# Tuning an antibody Fv against a tetratricopeptide repeat protein

The target is a tetratricopeptide repeat protein from *Planktothricoides*.

Target sequence: METFFWRGLIHYQNKNYPQAIEDFTQIIKQDANKGEAYYFRGSAYKKVGKPKLGNQDIKKAAELFPVENI

Starting Fv, numbered sequentially along each chain: VH: QVQLVQSGAEVKETGESLNISCKVSGNSSFFYIVSWVRQMPGNGLEWMGRIHLEHSLTNYRPSFQGHVTISADKSTSTAYLQWRSLKASDTAMYYCARERLVVTRNDIADTPLAIWGQGTMVTVSS VL: EIVMTQSPLTLPVTPGAPASISCRSSQSASDSGGDSDVDWYLQKPGQSPQLLIYLASNRASGVPDRFSGSGSGTDFTLKISRVEAEDVGVYYCMQQSDDIDFGQGTRLEIK

Co-folded model of the target and the binder:
Amino acid sequence: METFFWRGLIHYQNKNYPQAIEDFTQIIKQDANKGEAYYFRGSAYKKVGKPKLGNQDIKKAAELFPVENI
Amino acid sequence: QVQLVQSGAEVKETGESLNISCKVSGNSSFFYIVSWVRQMPGNGLEWMGRIHLEHSLTNYRPSFQGHVTISADKSTSTAYLQWRSLKASDTAMYYCARERLVVTRNDIADTPLAIWGQGTMVTVSS
Amino acid sequence: EIVMTQSPLTLPVTPGAPASISCRSSQSASDSGGDSDVDWYLQKPGQSPQLLIYLASNRASGVPDRFSGSGSGTDFTLKISRVEAEDVGVYYCMQQSDDIDFGQGTRLEIK
Repeated sequence: METFFWRGLIHYQNKNYPQAIEDFTQIIKQDANKGEAYYFRGSAYKKVGKPKLGNQDIKKAAELFPVENI
Repeated sequence: QVQLVQSGAEVKETGESLNISCKVSGNSSFFYIVSWVRQMPGNGLEWMGRIHLEHSLTNYRPSFQGHVTISADKSTSTAYLQWRSLKASDTAMYYCARERLVVTRNDIADTPLAIWGQGTMVTVSS
Repeated sequence: EIVMTQSPLTLPVTPGAPASISCRSSQSASDSGGDSDVDWYLQKPGQSPQLLIYLASNRASGVPDRFSGSGSGTDFTLKISRVEAEDVGVYYCMQQSDDIDFGQGTRLEIK
């Protein structure tokens, strides 16, 4: 579980967004409440031109974490 | 409420090193992404790069890559901007700014520069 | 790197009059889903920048409703329906896709 998350972050850092999406998807399959995975997958989706999927994931991340609604 | 408090103004000479800080305080979230923004005298805003505090993942504007180091200490919620050897052209105001997740009526958005520090003036003389 | 081009660079306005600031991006900052990754900031004299508008059209908390944003694709606009003295400062548009790129700024002045 943590191995896919760490690898996904490295791919994300290197702008390898399709690979990051795959790794974060594996984390989400194993833990549907891992808010960080939704956040980074959502951001990666936006980078690859899939904004509807990206916004859906960002919304899920916000639901899973206390969001500062300032 | 979240606040970003920066270290005080610096007067340095060329060739000296410098480390300035940006402490995030108040209500916390692990979604701390902190950016550094330079404003040279009389000029506009220039994004330098960002760091995700939890994981220390960094992203630099290419023109700043190798010229500054962005780092963080997650135990103190503090981001840093560091020069190994200052140049006169580094004279500028330096801001830190933080991303905030915002709930809208129909969606959730992030705003990467939603909350700003007060700025740190760095003056470098030859 | 996306180049954000603001117009005008200096905007003198009579108090109470409307103002409009244009921002054009070198690449589309909108997607097919309607999200526009353009934010607007105001830097008042001697102050840090403050967020006015995020995602092209959403006002940040505490921003008066005389400020509005619009646009899509490569063309974005900030409007002030009635300029007040406290609105003096430099306005920046910004794209937030991958890296962050600011426009060069528009100085709003009272004439």

All structures and binding outcomes here are computer predictions, not measurements.

## Round 1: VH F31S/D110S

VH Phe31, in CDR-H1, rests against target Tyr39 and Phe65, while VH Asp110, in CDR-H3, hydrogen-bonds to that same tyrosine. With both swapped to serine, the modelled interface deteriorates, and the starting design stays.

The variant cannot be placed reliably on the target. Losing the aromatic ring is a plausible cause, but the two effects cannot be separated.

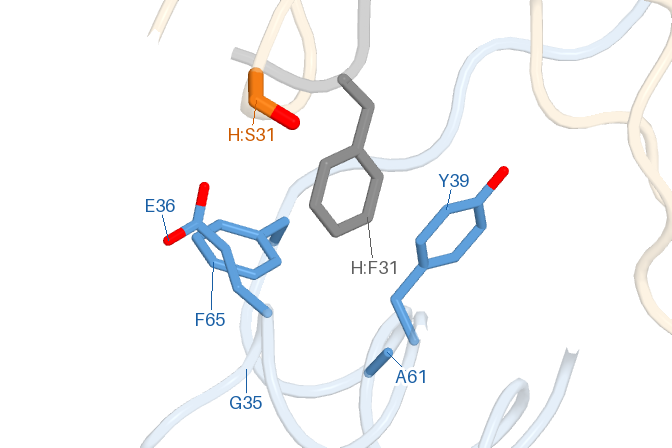
VH F31S near target Tyr39 and Phe65, with the old side chain gray, the new one orange and target residues blue. Here and below, any dashes link polar atoms that lie close in one sampled model; the description keeps to bonds found in a majority of the models.

## Round 2: VH D110Y

VH Asp110, the hydrogen-bond partner of target Tyr39, now becomes tyrosine. The swap is predicted to be helpful and is kept.

VH Tyr110 makes no lasting contact itself. VH Ala109 gains packing against target Ile58, while VH Glu99 loses its bond to target Tyr39 and VH Ile108 leaves target Lys59 and Ala62. The loop may settle more favorably, but these contacts do not explain the gain.

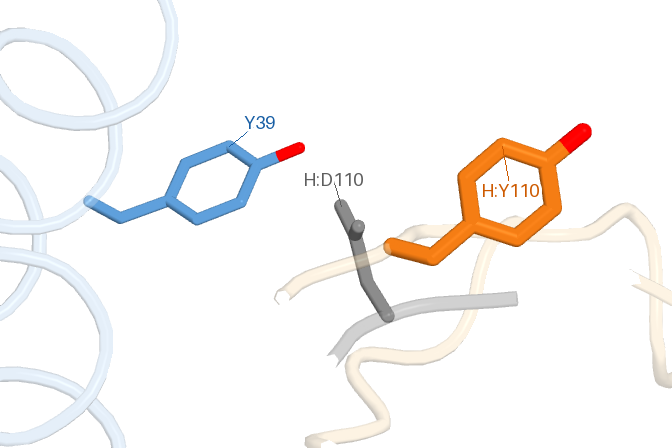
VH D110Y beside target Tyr39.

## Round 3: VH H52Y/L101M

VH His52, in CDR-H2, lies against target Phe40, and VH Leu101, in CDR-H3, only grazes target Val67. The modelled interface improves with tyrosine and methionine in their places, so both carry forward.

VH Tyr52 stays on target Phe40, while VH Met101 reaches target Ala61, Ala62 and Phe65. Flexible methionine probably suits this nonpolar patch, though either swap could supply the benefit.

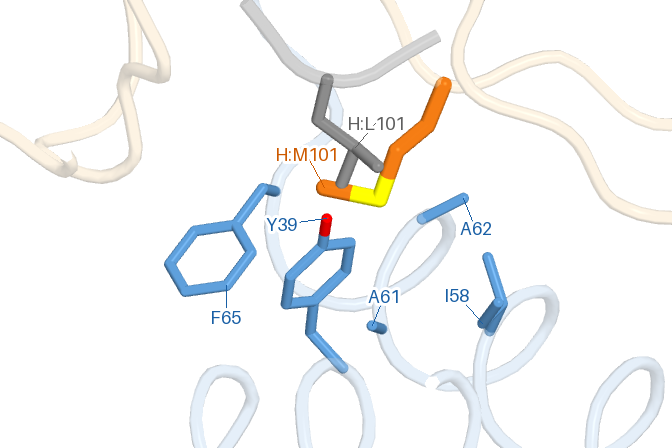
VH L101M with target Ala61, Ala62 and Phe65.

## Round 4: VH E99Q/VL S97D

VH Glu99, in CDR-H3, brushes target Tyr39, and VL Ser97, in CDR-L3, has a backbone hydrogen bond to target Lys47. Changing them to glutamine and aspartate is predicted to be very harmful, and neither is kept.

No dependable binding pose emerges, so contacts offer no explanation. Each swap alters charge at the interface, and either could be responsible.

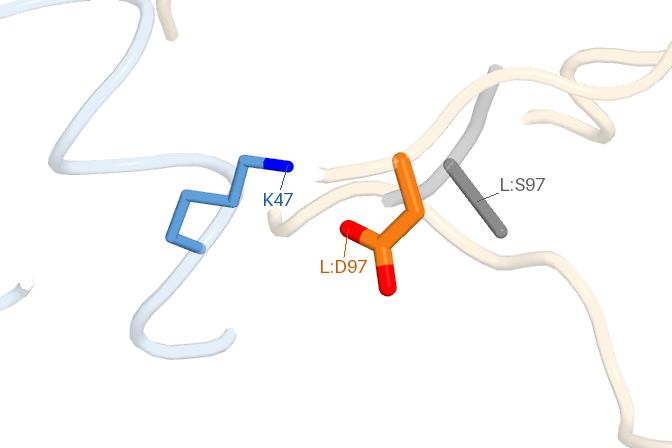
VL S97D near target Lys47, with the variant overlaid on the earlier design's pose.

## Round 5: VL G33N

Asparagine replaces VL Gly33, a CDR-L1 residue in faint contact with target Pro51. The modelled interface deteriorates relative to the best design so far, so glycine stays.

VL Asn33 only skims target Pro51 and Lys52. The Fv shifts, bringing VH Met101 onto target Tyr39 but breaking the backbone bond from VH Ala109 to target Asn55. The loop may need glycine's small size or backbone freedom.

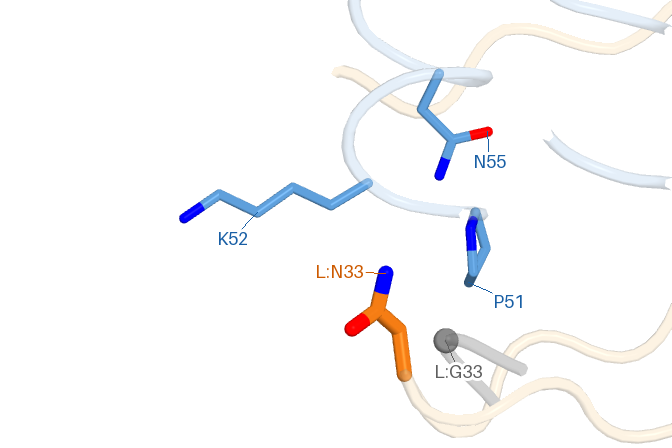
VL G33N near target Pro51, Lys52 and Asn55, with the old binder overlaid on the new pose.

## Round 6: VH A109Y

VH Ala109, in CDR-H3, touches target Ile58 and makes backbone hydrogen bonds to target Lys46 and Asn55. Tyrosine here is predicted to be harmful and is dropped.

The new ring finds no stable partner. As the Fv moves, new contacts form elsewhere, but VH Ile33 leaves target Tyr39 and VH His55 leaves target Leu9. A small side chain probably lets the backbone approach closely enough to bond.

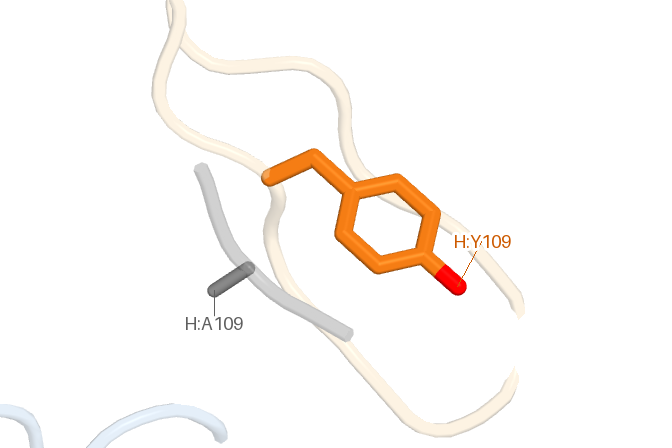
VH A109Y, with the old binder overlaid on the new pose and no target residue near enough to draw.

## Round 7: VH I33F

VH Ile33, in CDR-H1, sits against target Tyr39. When it becomes phenylalanine, the modelled interface improves, making this the best design so far.

VH Phe33 spans target Tyr39 and Phe40, suggesting that a broad ring covers this aromatic surface better than a branched chain. VH Tyr52 also gains a hydrogen bond to target Glu36, VH Asp107 meets target Lys59, and VH Met101 trades target Ala61 for Ile58.

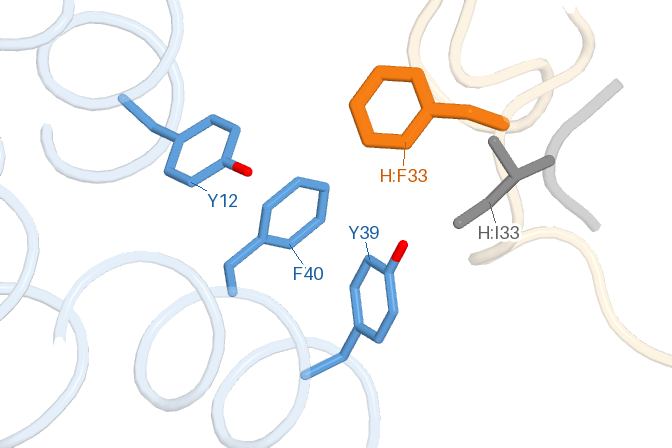
VH I33F with target Tyr12, Tyr39 and Phe40.

## Round 8: VH H55L

VH His55, in CDR-H2, contacts target Met1, Phe5, Trp6 and Leu9 and hydrogen-bonds to target Glu36. The swap to leucine is predicted to be harmful, and the best design so far stands.

VH Leu55 retains only target Trp6, and the pose changes. VH Glu54 moves away from the like-charged target Glu36, and VH Tyr52 loses its bond to that residue. Histidine's hydrogen bond may matter in this setting because it offsets repulsion between the two acids.

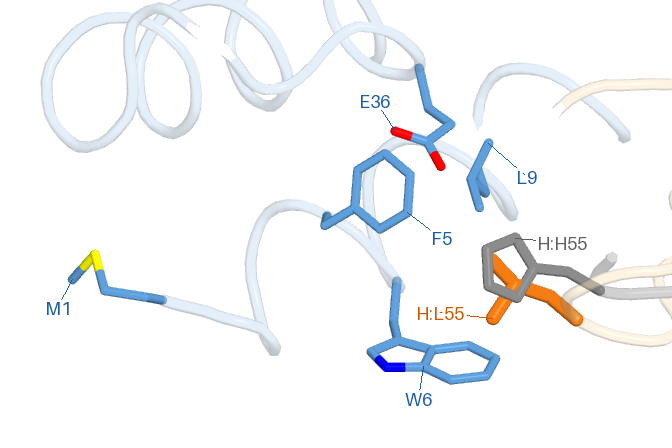
VH H55L among target Phe5, Trp6, Leu9 and Glu36.

## Round 9: VH F31W

VH Phe31, now lying against target Glu36 and Phe65, is enlarged to tryptophan. The modelled interface is essentially unchanged, and the swap is not adopted.

VH Trp31 keeps those partners and adds target Pro66. There seems to be room for a larger ring, but extra contact does not guarantee a gain.

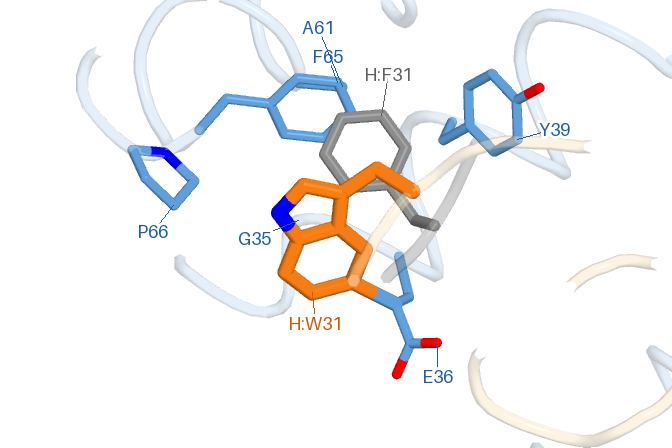
VH F31W with target Glu36, Phe65 and Pro66.

## Round 10: VH M101D/D107W

In CDR-H3, VH Met101 nestles against target Tyr39, Ile58 and Ala62, and VH Asp107 forms a salt bridge with target Lys59. With aspartate and tryptophan in their places, the modelled interface deteriorates, and both are discarded.

In the shifted pose, VH Asp101 lies near the negative target Glu68. VH Trp107 touches target Asn55 and Lys59 but cannot form a salt bridge. Lost nonpolar packing and poorer charge pairing may both contribute.

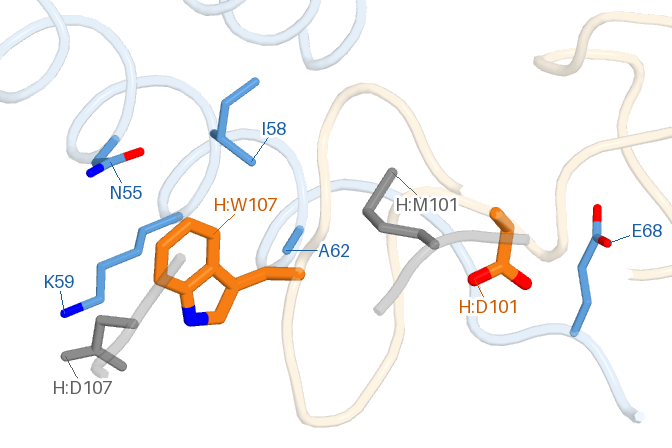
VH M101D/D107W near target Asn55, Lys59 and Glu68, with the old binder overlaid on the new pose.

## Round 11: VH F31Y/E54S/H55L

These positions surround target Glu36: VH Phe31 touches it and target Phe65, VH Glu54 puts a like charge nearby, and VH His55 bonds to it while contacting the target's first helix. Together, the swaps are predicted to be helpful, and all carry forward.

VH Tyr31 adds target Pro66, VH Ser54 hydrogen-bonds to target Glu36, and VH Leu55 covers target Phe5, Leu9 and Glu36. VH Val2 and Arg100 also reach target Ile70. Since leucine alone is unfavorable, context matters. Serine may relieve repulsion and take over histidine's bonding role, although its effect is not isolated.

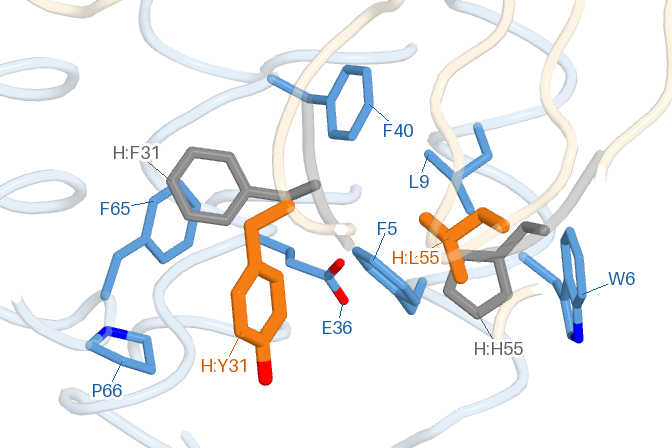
VH F31Y/H55L with target Phe5, Leu9, Glu36, Phe65 and Pro66.

## Round 12: VH L57N

VH Leu57, in CDR-H2, leans on target Gln13 and Phe40. Asparagine is predicted to be harmless but no better, so leucine remains.

VH Asn57 has no persistent contact, and in the altered pose VH Tyr52 separates from target Glu36. The contacts do not explain why these losses are tolerated.

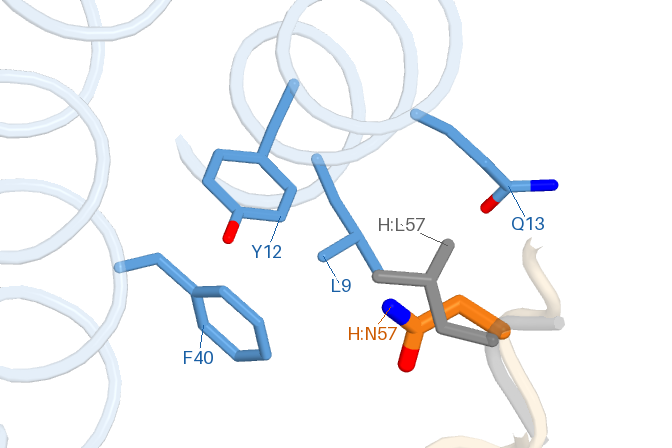
VH L57N near target Gln13 and Phe40.

## Round 13: VH L57F

VH Leu57, still against target Gln13 and Phe40, becomes phenylalanine. The modelled interface improves, and the swap joins the best design so far.

VH Phe57 holds those contacts and extends to target Leu9 and Tyr12. Wider coverage across the helices likely outweighs the lost hydrogen bond between VH Tyr52 and target Glu36.

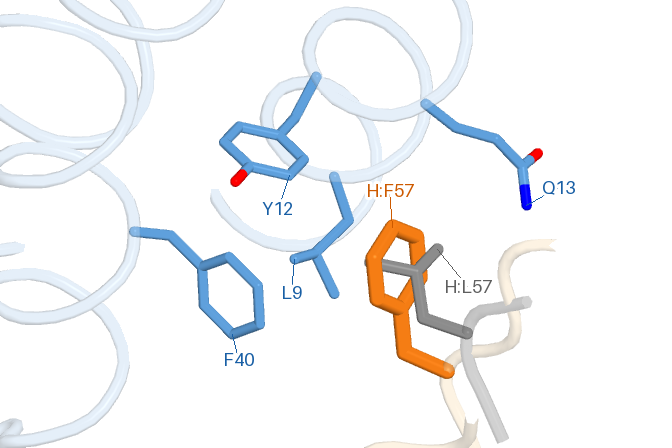
VH L57F with target Leu9, Tyr12, Gln13 and Phe40.

## Round 14: VH I115R

VH Ile115, at the base of CDR-H3, has no consistent contact with the target. With arginine there, the modelled interface deteriorates sharply, so isoleucine stays.

VH Arg115 does not engage the target either, while VH Val2, Asn27 and Ser28 gain contacts along target Pro66 to Glu68. These do not account for the decline; the charge may disturb the loop's support.

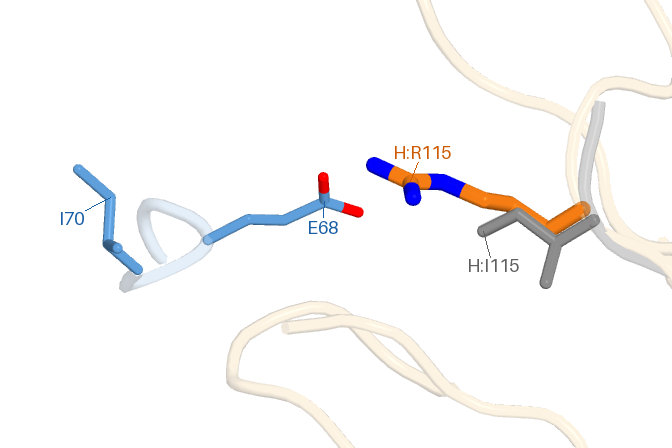
VH I115R with target Glu68 and Ile70.

## Round 15: VH Y32R

VH Tyr32, in CDR-H1, lightly touches target Glu68. Swapping it for arginine leaves the modelled interface about level, and tyrosine is retained.

VH Arg32 forms a salt bridge with target Glu68, and some packing appears nearby. The cost of stripping water from the charges may cancel their attraction.

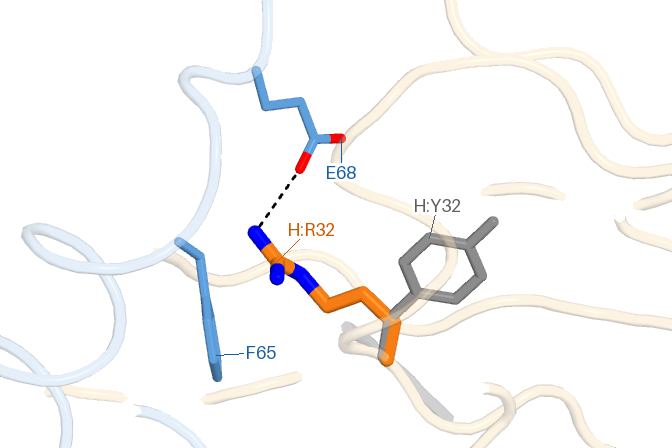
VH Y32R near target Phe65 and Glu68.

## What this target wants from a binder

The overall best design comes from round 13 and carries VH F31Y/I33F/H52Y/E54S/H55L/L57F/L101M/D110Y, with VL unchanged. Its interface is confidently modelled and predicted to be far better than the starting one.

Final sequence: VH: QVQLVQSGAEVKETGESLNISCKVSGNSSFYYFVSWVRQMPGNGLEWMGRIYLSLSFTNYRPSFQGHVTISADKSTSTAYLQWRSLKASDTAMYYCARERMVVTRNDIAYTPLAIWGQGTMVTVSS VL: EIVMTQSPLTLPVTPGAPASISCRSSQSASDSGGDSDVDWYLQKPGQSPQLLIYLASNRASGVPDRFSGSGSGTDFTLKISRVEAEDVGVYYCMQQSDDIDFGQGTRLEIK

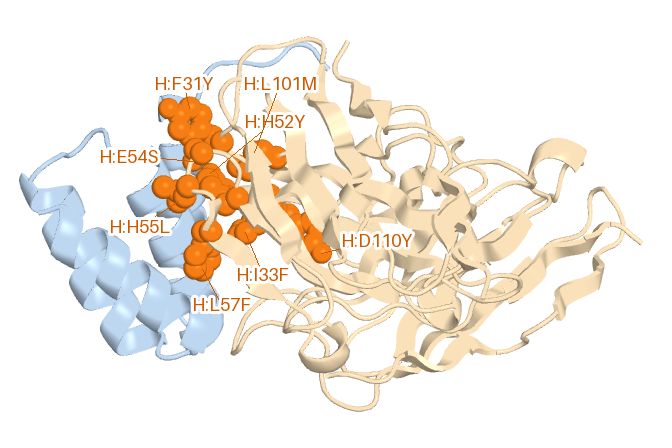
The final complex, with the target pale blue, the binder pale orange and changed side chains as orange spheres.

The predictions favor aromatic rings at VH 33, 52 and 57, covering target Tyr39, Phe40 and the neighboring helix, and another at VH 31 against target Phe65. Near target Glu36, they favor a small, neutral hydrogen-bond donor at VH 54 with leucine at VH 55, a pairing tested only alongside VH Tyr31.

In CDR-H3, the preferred design has flexible, nonpolar VH Met101 on target Ile58 and Ala62, small VH Ala109 for backbone bonding, and tyrosine in place of aspartate at VH 110. Complementary charges surround these contacts: VH Arg98 pairs with target Glu68, VH Asp107 with target Lys59, VL Asp31 with target Lys47, and VL Asp98 and Asp99 with target Lys15.

The predictions argue against bulk at VH 109, asparagine at VL 33, arginine at VH 115 and VH H55L alone. They also disfavor the pairs VH F31S/D110S, VH M101D/D107W and VH E99Q/VL S97D, which remove nonpolar packing or alter charges at the interface.